# Reading a nanobody interface with a type-4 uracil-DNA glycosylase

The target was a bacterial type-4 uracil-DNA glycosylase: MLETPDRNQLILELKRYLNYLKDMGYDELPLATHLNLNASPPLTSTQTVVTPTSPMAKNPRQKVIKKPASVADSPKGLTGQAGLQAIQKEMGDCTLCKLSKGRKTIVFGSGNPNADLLFIGEGPGADEDEQGLPFVGRAGKKLTEIIEKGMKLSRQDDTYICNIVKCRPPGNRDPEKEEIEACKPFLQKQVQAVRPKVIVALGKPAATTLLGRNVAITKERGNWHEFEGVPLMLTFHPAYLLRAYTLENRQAVMDDMTQVLEALRK

The starting binder was a nanobody of 116 residues: QLQLVESGGGLVQAGGSMRLSCAASGTSSIIYMGWHRQAPGKQRELVAKILGRLIDYDDSVKGRFTISRDNTKNTVYLQMNSLKVEDTAVYYCAAQLIGNSKLDYWGQGTQVTVSS

Structure prediction before any mutation:
Amino acid sequence: MLETPDRNQLILELKRYLNYLKDMGYDELPLATHLNLNASPPLTSTQTVVTPTSPMAKNPRQKVIKKPASVADSPKGLTGQAGLQAIQKEMGDCTLCKLSKGRKTIVFGSGNPNADLLFIGEGPGADEDEQGLPFVGRAGKKLTEIIEKGMKLSRQDDTYICNIVKCRPPGNRDPEKEEIEACKPFLQKQVQAVRPKVIVALGKPAATTLLGRNVAITKERGNWHEFEGVPLMLTFHPAYLLRAYTLENRQAVMDDMTQVLEALRK
Amino acid sequence: QLQLVESGGGLVQAGGSMRLSCAASGTSSIIYMGWHRQAPGKQRELVAKILGRLIDYDDSVKGRFTISRDNTKNTVYLQMNSLKVEDTAVYYCAAQLIGNSKLDYWGQGTQVTVSS
């Protein structure tokens, strides 16, 4: 309940809140977030216990080896499902960076392999790593609400979703530059295979990677950018909306997605 | 600073064709180039746009108008075929820079008049 926490508890909550904002890639606080001190408890990532969950759930999904289509087709110019399958075969049980040591699964992507709309986030969290699918935790449910309630699209049929890195960083830390550089070629191939009309970068790390420069997401969201000729919209990561649940932040994301809808339908 | 210079407007009979050009000069990291029009007594409306490599048209001109871009000349064109009297308007070229300010850049406009 909202009883009267002592001062030390309030300071701890503020520190956790500021760390979550930093983890979401914000360089400066919007005015509204300063007033949200008690409203955003951290995720239930209270468990530092990264004690591995049951090993039984891990095996079947990590091995995408059973698919033959990528071998029979031309190596270049593969698109859609065949293109994505070829990338997955090339990745295999990838060890190109040290994130392979701590992951449970490779979280490649999900959705329509021929989607006009591609969402790109930072990387898998705990729920994603466990399930092998992007954006299936609390932030993922918020993304689904944005897509389905806000945009009136089907997440499964109208979008493809993936991340800059495909493996969960230890403790959900930001991926390091070397990890991003090792994984980025797979992302570039995913974009080429899906052939989206529009890309949305979710949060600062995705935006920074796609633009190849530092990004102040609070200043640069809502403007059009470009990735390999594809229009790129920057917006807040859905996790930020869970933590800084204000009308201003929700309206900002809605405004960004309205521009995306305009670009897709007109 | 970006400047947009339109050319090609004028008078044409219904059913005819006309080509508008818009040359962008100055330093340019342009993500958007497009044509908008404003008929007398109406609000400015989108006609056709290029956003990155995405091309889109207003429904009223689809199939009749074609937008294209020559990146080597930093120029966008609007080929207008099967012109109708209701296409009469001032046509504006517009551009948006990649990523920075939300400033839109507009040309001065060129009059297109379609007579019956």
């Amino acid at each position: 309940m909202l009883e009267t926490p002592d001062r030390n508890q309030l300071i701890l909550e503020l520190k956790r809140y500021l760390n979550y904002l930093k983890d979401m890639g914000y360089d400066e606080l919007p005015l509204a977030t300063h007033l949200n001190l008690n409203a955003s408890p951290p995720l239930t990532s209270t468990q530092t216990v990264v004690t591995p969950t049951s090993p039984m759930a891990k095996n079947p999904r990590q091995k995408v080896i059973k698919k033959p289509a990528s071998v029979a087709d031309s190596p270049k110019g593969l698109t859609g499902q065949a293109g994505l399958q070829a990338i997955q075969k090339e990745m295999g049980d990838c060890t190109l960076c040290k994130l392979s040591k701590g992951r449970k699964t490779i979280v490649f992507g999900s959705g329509n392999p021929n989607a006009d709309l591609l969402f790109i986030g930072e990387g898998p969290g705990a729920d994603e790593d466990e399930q092998g699918l992007p954006f299936v935790g609390r932030a993922g449910k918020k993304l689904t609400e944005i897509i389905e309630k806000g945009m009136k699209l089907s997440r499964q049929d109208d979008t493809y979703i993936c991340n800059i890195v495909k493996c969960r960083p230890p403790g959900n830390r930001d991926p390091e530059k070397e990890e991003i550089e090792a994984c980025k070629p797979f992302l570039q191939k995913q974009v080429q295979a899906v052939r989206p009309k529009v890309i949305v970068a979710l949060g600062k790390p995705a935006a920074t990677t796609l633009l190849g420069r530092n990004v102040a997401i609070t200043k640069e969201r809502g403007n059009w950018h470009e990735f390999e000729g594809v229009p790129l919209m920057l917006t807040f990561h859905p996790a930020y909306l869970l933590r800084a649940y204000t009308l201003e932040n929700r309206q900002a994301v809605m405004d960004d997605m309205t521009q995306v809808l305009e670009a897709l339908r007109k | 600073q970006l400047q947009l210079v339109e050319s090609g407007g004028g008078l044409v009979q219904a059913g005819g064709s006309m080509r508008l050009s818009c040359a962008a000069s100055g330093t340019s990291s342009i993500i958007y180039m497009g044509w908008h029009r404003q008929a007398p007594g109406k609000q400015r409306e989108l006609v056709a746009k290029i956003l990155g490599r995405l091309i889109d048209y207003d429904d009223s001109v689809k199939g009749r108008f074609t937008i294209s871009r020559d990146n080597t000349k930093n120029t966008v064109y609007l080929q207008m075929n099967s012109l109708k009297v209701e296409d009469t308007a001032v046509y504006y070229c517009a551009a948006q820079l990649i990523g920075n300010s939300k400033l839109d850049y507009w040309g001065q406009g060129t009059q297109v008049t379609v007579s019956s």

The site lay near the target's C terminus, around the stretch from Trp224 to Pro231. From the nanobody's CDR1, Ile31 rested on target Trp224 and Glu226. In CDR2, Leu51 lay against target Trp224 and Pro231, Leu54 against Lys197 and Ala263, and Asp56 against Lys266. Main-chain hydrogen bonds joined binder Arg53 to target Gly229, and Gly99 of CDR3 to target Trp224. Numbering is sequential along each chain and follows no antibody scheme.

All structures and binding effects described here were computed, and none was checked by experiment. Each design was made from, and compared with, the best one so far, called the template.

## CDR2 and the flanks of CDR3

The first design carried Leu54Phe in CDR2, and the modelled interface deteriorated sharply. Leucine had fitted against target Lys197 and Ala263, whereas the phenylalanine variant could not be placed reliably on the target. Both side chains are hydrophobic, so the rigid ring may have been the wrong size or shape for this spot. Leu54 stayed.

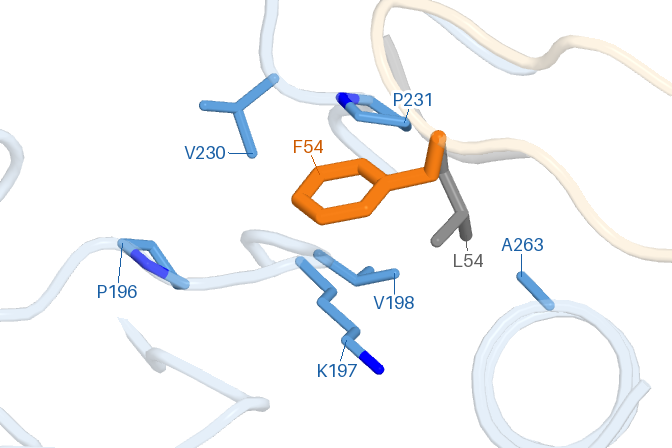
Leu54Phe is laid onto the template's pose near target Lys197, Pro231 and Ala263, with the old side chain gray, the new one orange and target residues blue. Throughout, dashed lines are the polar contacts of just the one model drawn; the text follows the consensus of the predictions, so the two can differ.

Gln96Leu and Lys102His, made together in CDR3, were predicted to be advantageous. Glutamine had only grazed target Trp224, while leucine packed against it. Lys102 had sat near the like-charged target Arg221, and histidine made no lasting contact. The binder also shifted, bringing its Arg53 against target Val230 and its Asn100 into a main-chain hydrogen bond with Trp224. Better nonpolar packing and relief of repulsion were both plausible causes, but their contributions could not be separated. This design became the template.

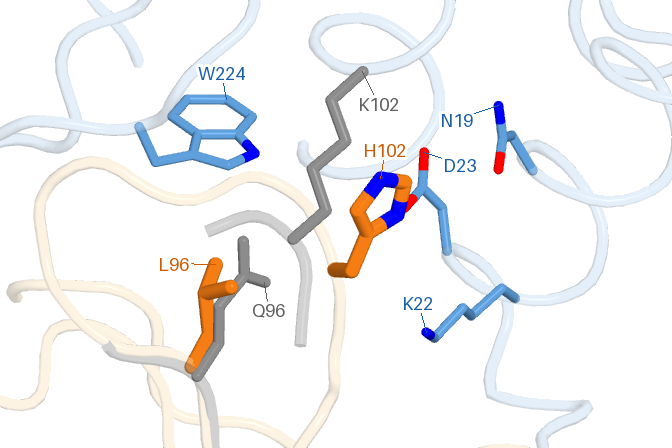
Gln96Leu and Lys102His are shown with target Asn19, Lys22, Asp23 and Trp224, the old binder laid onto the new pose.

With Asp56His in CDR2, the modelled interface deteriorated. In the current template, Asp56 lay against target Arg265 and formed a salt bridge with it. Histidine kept the packing and hydrogen-bonded to the backbone of Ala263 and Arg265, but offered no negative charge. As the pose moved, binder Lys49 lost its bond to the target Glu262 backbone, and binder Arg53 lost its bond to Gly229 and its packing on Val230. The new bonds apparently did not repay these losses, and Asp56 was retained.

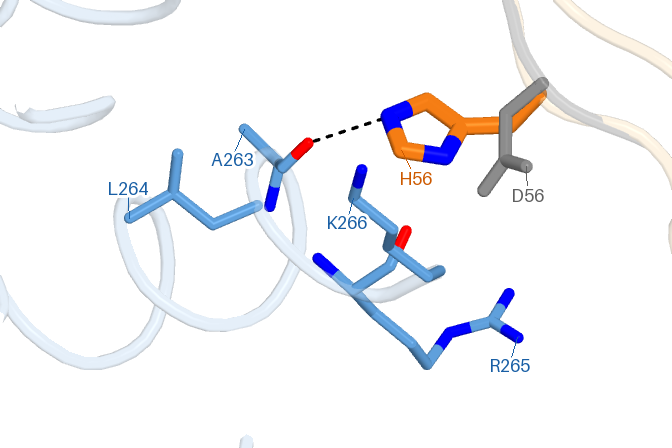
Asp56His is shown beside target Ala263 through Lys266, the old binder laid onto the new pose.

Asp104Phe, at the end of CDR3, improved the modelled interface. Neither side chain touched the target consistently, so direct contacts did not explain the result. The loop did engage differently: binder Ser101 gained hydrogen bonds to target Asn223 and the Trp224 backbone, and packed on Trp224. Meanwhile, binder Leu96 lost its packing on Trp224, Gly99 its bond to Asn223, and Asn100 its bond to Trp224. The benefit may have come indirectly, through the seating of CDR3. Phe104 was carried forward.

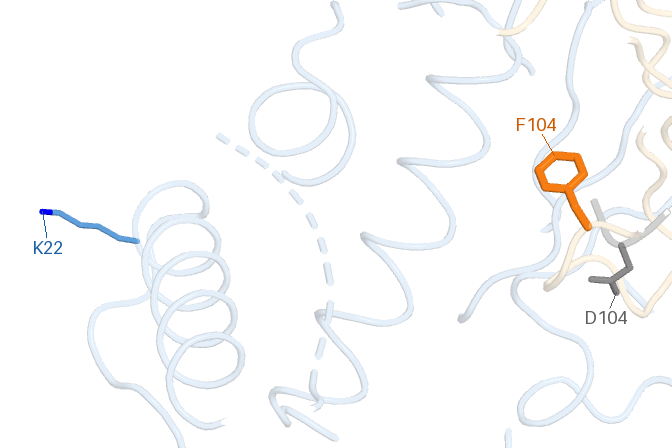
Asp104Phe is shown with target Lys22.

His102Gln in CDR3 was predicted to be tolerated, with no appreciable gain or loss. Histidine had only brushed target Asn223, whereas glutamine, in a shifted pose, hydrogen-bonded to Asn223 and to the Gly222 backbone. Polar groups give up bonds to water when they pair, which may be why the added bonds brought no net benefit. The template kept His102.

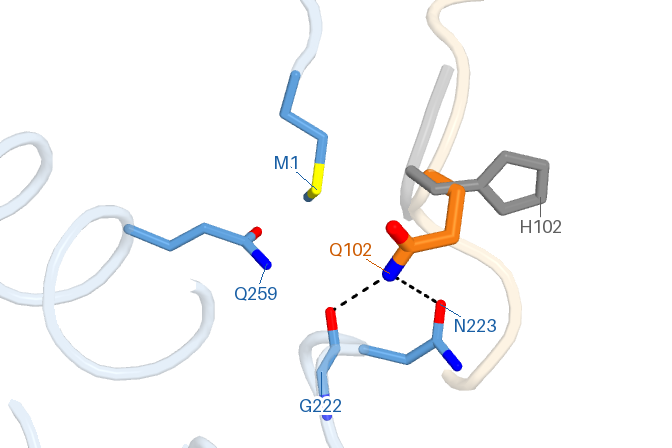
His102Gln is shown with target residues including Gly222, Asn223 and Gln259.

## Around target Trp224 and Pro231

Pairing Leu54Tyr in CDR2 with Ser101Asn in CDR3 was predicted to be severely damaging. In the template, Leu54 met target Lys197 and Ala263, and Ser101 engaged Asn223 and Trp224. The variant had no trustworthy placement from which to read new contacts. An aromatic ring at position 54 recalled the phenylalanine design, but either mutation could have contributed, and neither was kept.

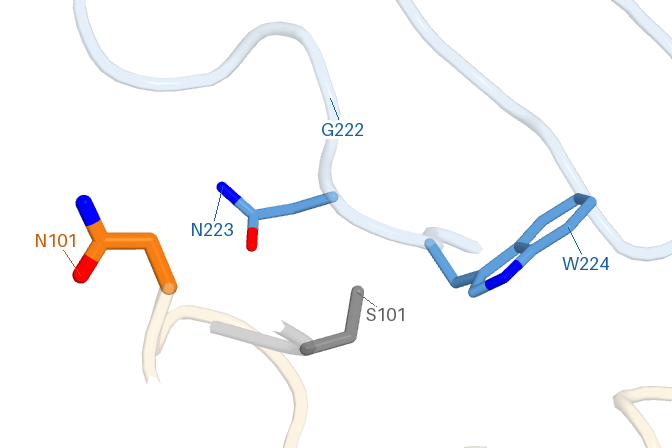
Ser101Asn is laid onto the template's pose beside target Gly222, Asn223 and Trp224.

The modelled interface deteriorated when Lys49Tyr in CDR2 was combined with Leu96Ile in CDR3. Lysine had hydrogen-bonded to the backbone of target Glu262, and tyrosine bonded to that of Ala263 instead. Isoleucine lost the faint contact that Leu96 still had with target Trp224, while binder Ser101 moved its packing from Trp224 to Asn223. Poorer coverage of the tryptophan might have mattered, though the cost could not be assigned to one mutation. The template was unchanged.

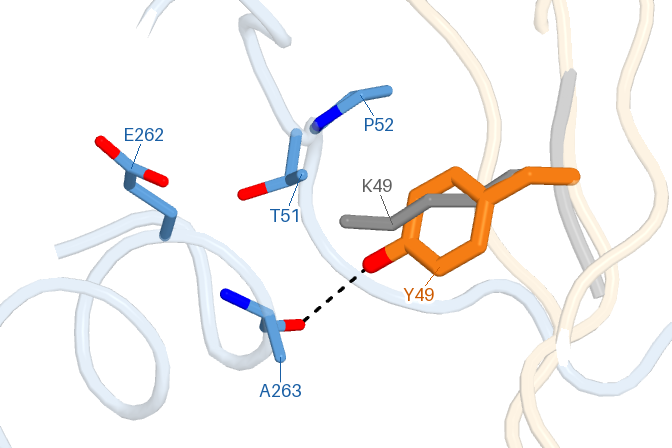
Lys49Tyr is shown with target Thr51, Pro52, Glu262 and Ala263, the old binder laid onto the new pose.

Gly52Ala in CDR2 was predicted to be advantageous. Glycine had scarcely reached target Glu226, Gly229 and Pro231. With an adjustment of the pose, alanine packed against Glu226 and Pro231. Its methyl group probably filled a small gap beside the nonpolar proline ring, and it may also have made the loop less flexible. Ala52 entered the template.

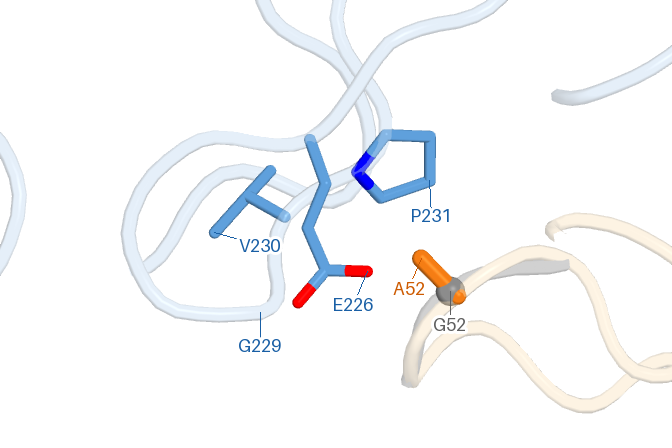
Gly52Ala is shown with target Glu226, Gly229, Val230 and Pro231.

After Ser101Arg in CDR3, the modelled interface deteriorated. Serine had bonded through its backbone to target Asn223, bonded to the Trp224 backbone and packed on that residue. Arginine merely skimmed Asn223. Binder His102, which by now both packed on and hydrogen-bonded to Asn223, lost those contacts, although binder Gly99 gained a bond there. A short polar side chain seemed better suited than a long charged one to so close an approach to the target's main chain. Ser101 stayed.

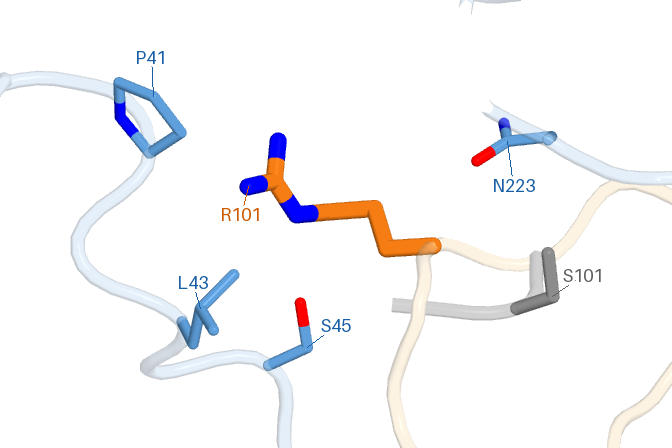
Ser101Arg is shown with target Pro41, Leu43, Ser45 and Asn223, the old binder laid onto the new pose.

Leu54Val in CDR2 was predicted to be highly damaging. In this template leucine spanned target Lys197, Pro231 and Ala263, but valine, one carbon shorter, reached only Pro231. The pose moved, and binder Lys49 lost its bond to the target Glu262 backbone. Taken with the aromatic variants, this suggested that position 54 depended on leucine's particular reach and shape, and that hydrophobicity alone was insufficient. Leucine was retained.

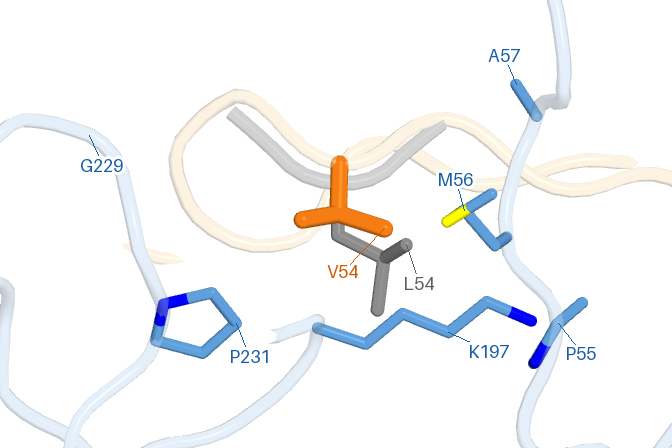
Leu54Val is shown with target residues including Lys197, Gly229 and Pro231, the old binder laid onto the new pose.

## The middle of CDR3 and the edge near target Arg265

Gly99Ser in CDR3 caused the modelled interface to deteriorate. Glycine had paired, backbone to backbone, with target Trp224, whereas the serine backbone bonded to Asn223. Binder Ser101 gained packing on Asn223, but His102 left that residue for target Gly222. Glycine allows backbone angles and close approaches that other residues resist, and the pairing with Trp224 may have relied on this freedom. The mutation was dropped.

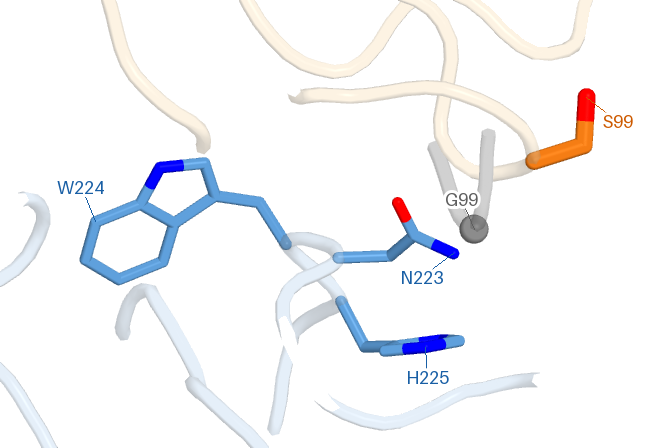
Gly99Ser is shown with target Asn223, Trp224 and His225.

Asp58Gln in CDR2 left the modelled interface about as good as before. Aspartate had made only glancing contact with target Arg265, and glutamine found no stable partner. In the shifted pose, binder His102 gained packing on target Gly222 while binder Lys49 lost its bond to Glu262. The charge at position 58 therefore seemed to contribute little, unlike that at 56. The template remained as it was.

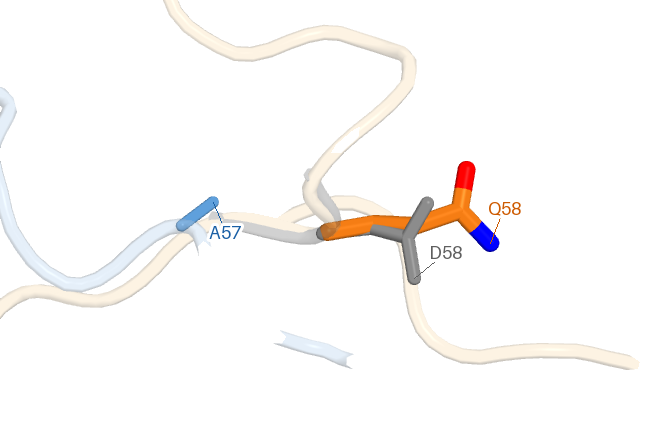
Asp58Gln is shown with target Ala57, the old binder laid onto the new pose.

With Gly99Met in CDR3, the modelled interface deteriorated markedly. Methionine packed on target Glu220, but the main-chain bond to Trp224 disappeared, as it had with serine. Binder His102 also lost its packing on target Asn223. New contacts from binder Arg53 to the Glu228 backbone and from Ser101 to Asn223 evidently did not compensate. Both substitutions suggested that a side chain here displaced the loop, the larger at greater cost. Gly99 was kept.

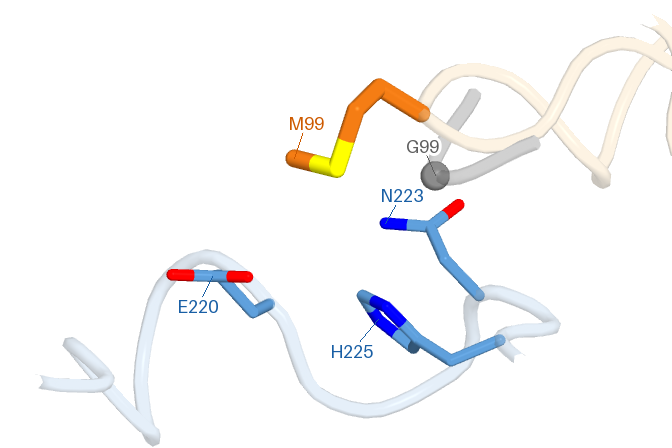
Gly99Met is shown with target Glu220, Asn223 and His225, the old binder laid onto the new pose.

Tyr57Asn in CDR2 was predicted to be damaging. The tyrosine's backbone had hydrogen-bonded to target Arg265, which asparagine hardly touched, and binder His102 moved its packing from target Asn223 to Gly222. Because the lost bond came from the main chain, the ring may have served to hold this segment in position. Tyr57 stayed.

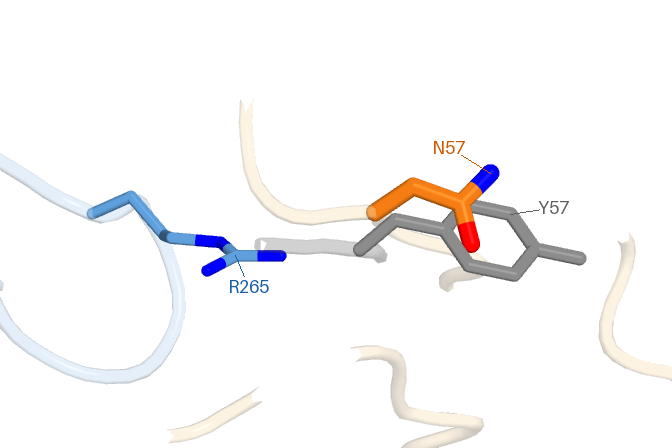
Tyr57Asn is shown with target Arg265.

A design combining Ile31Glu in CDR1 with Asp56Tyr in CDR2 was predicted to be severely damaging. Ile31 had covered target Trp224 and Glu226, and Asp56 had formed the salt bridge to Arg265. No dependable binding pose emerged for the variant. Glutamate would have brought a negative charge close to Glu226, and tyrosine would have removed the one facing Arg265, so either or both could have been responsible. Neither was adopted.

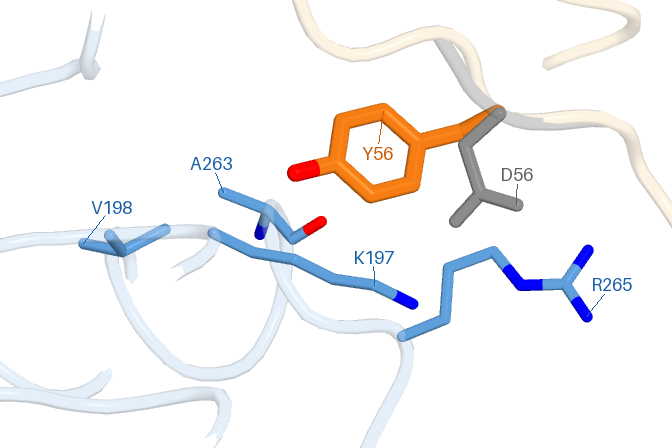
Asp56Tyr is laid onto the template's pose near target Lys197, Val198, Ala263 and Arg265.

## The interface as a whole

The best design carried Gly52Ala, Gln96Leu, Lys102His and Asp104Phe: QLQLVESGGGLVQAGGSMRLSCAASGTSSIIYMGWHRQAPGKQRELVAKILARLIDYDDSVKGRFTISRDNTKNTVYLQMNSLKVEDTAVYYCAALLIGNSHLFYWGQGTQVTVSS

Its modelled interface was greatly improved over the start, although it was predicted with only moderate confidence.

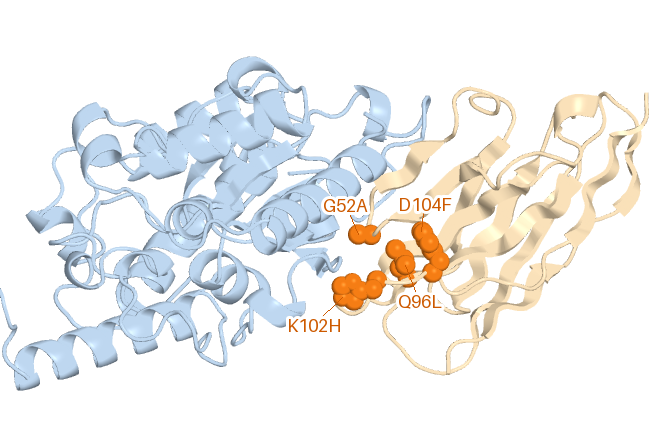
The final complex is shown with the target pale blue, the binder pale orange and the side chains that differ from the start as orange spheres.

For this target, the predictions favored closely fitted aliphatic side chains: binder Ile31, Leu51 and Ala52 over target Trp224, Glu226 and Pro231, and leucine at 54 against Lys197, Pro231 and Ala263. Around that patch, the favored design made main-chain bonds from binder Arg53 to target Gly229 and from Tyr57 to Arg265, with an acidic residue at 56 facing the same arginine. In CDR3, the predictions favored glycine at 99 and a small polar serine at 101 along target Asn223 and Trp224. Histidine and glutamine served about equally at 102, and phenylalanine was preferred to aspartate at 104 despite making no steady contact.

The predictions argued against aromatic or shorter residues at 54, added side chains at 99, arginine at 101, asparagine at 57 and loss of the negative charge at 56. Extra hydrogen bonds alone did not reliably improve predicted binding.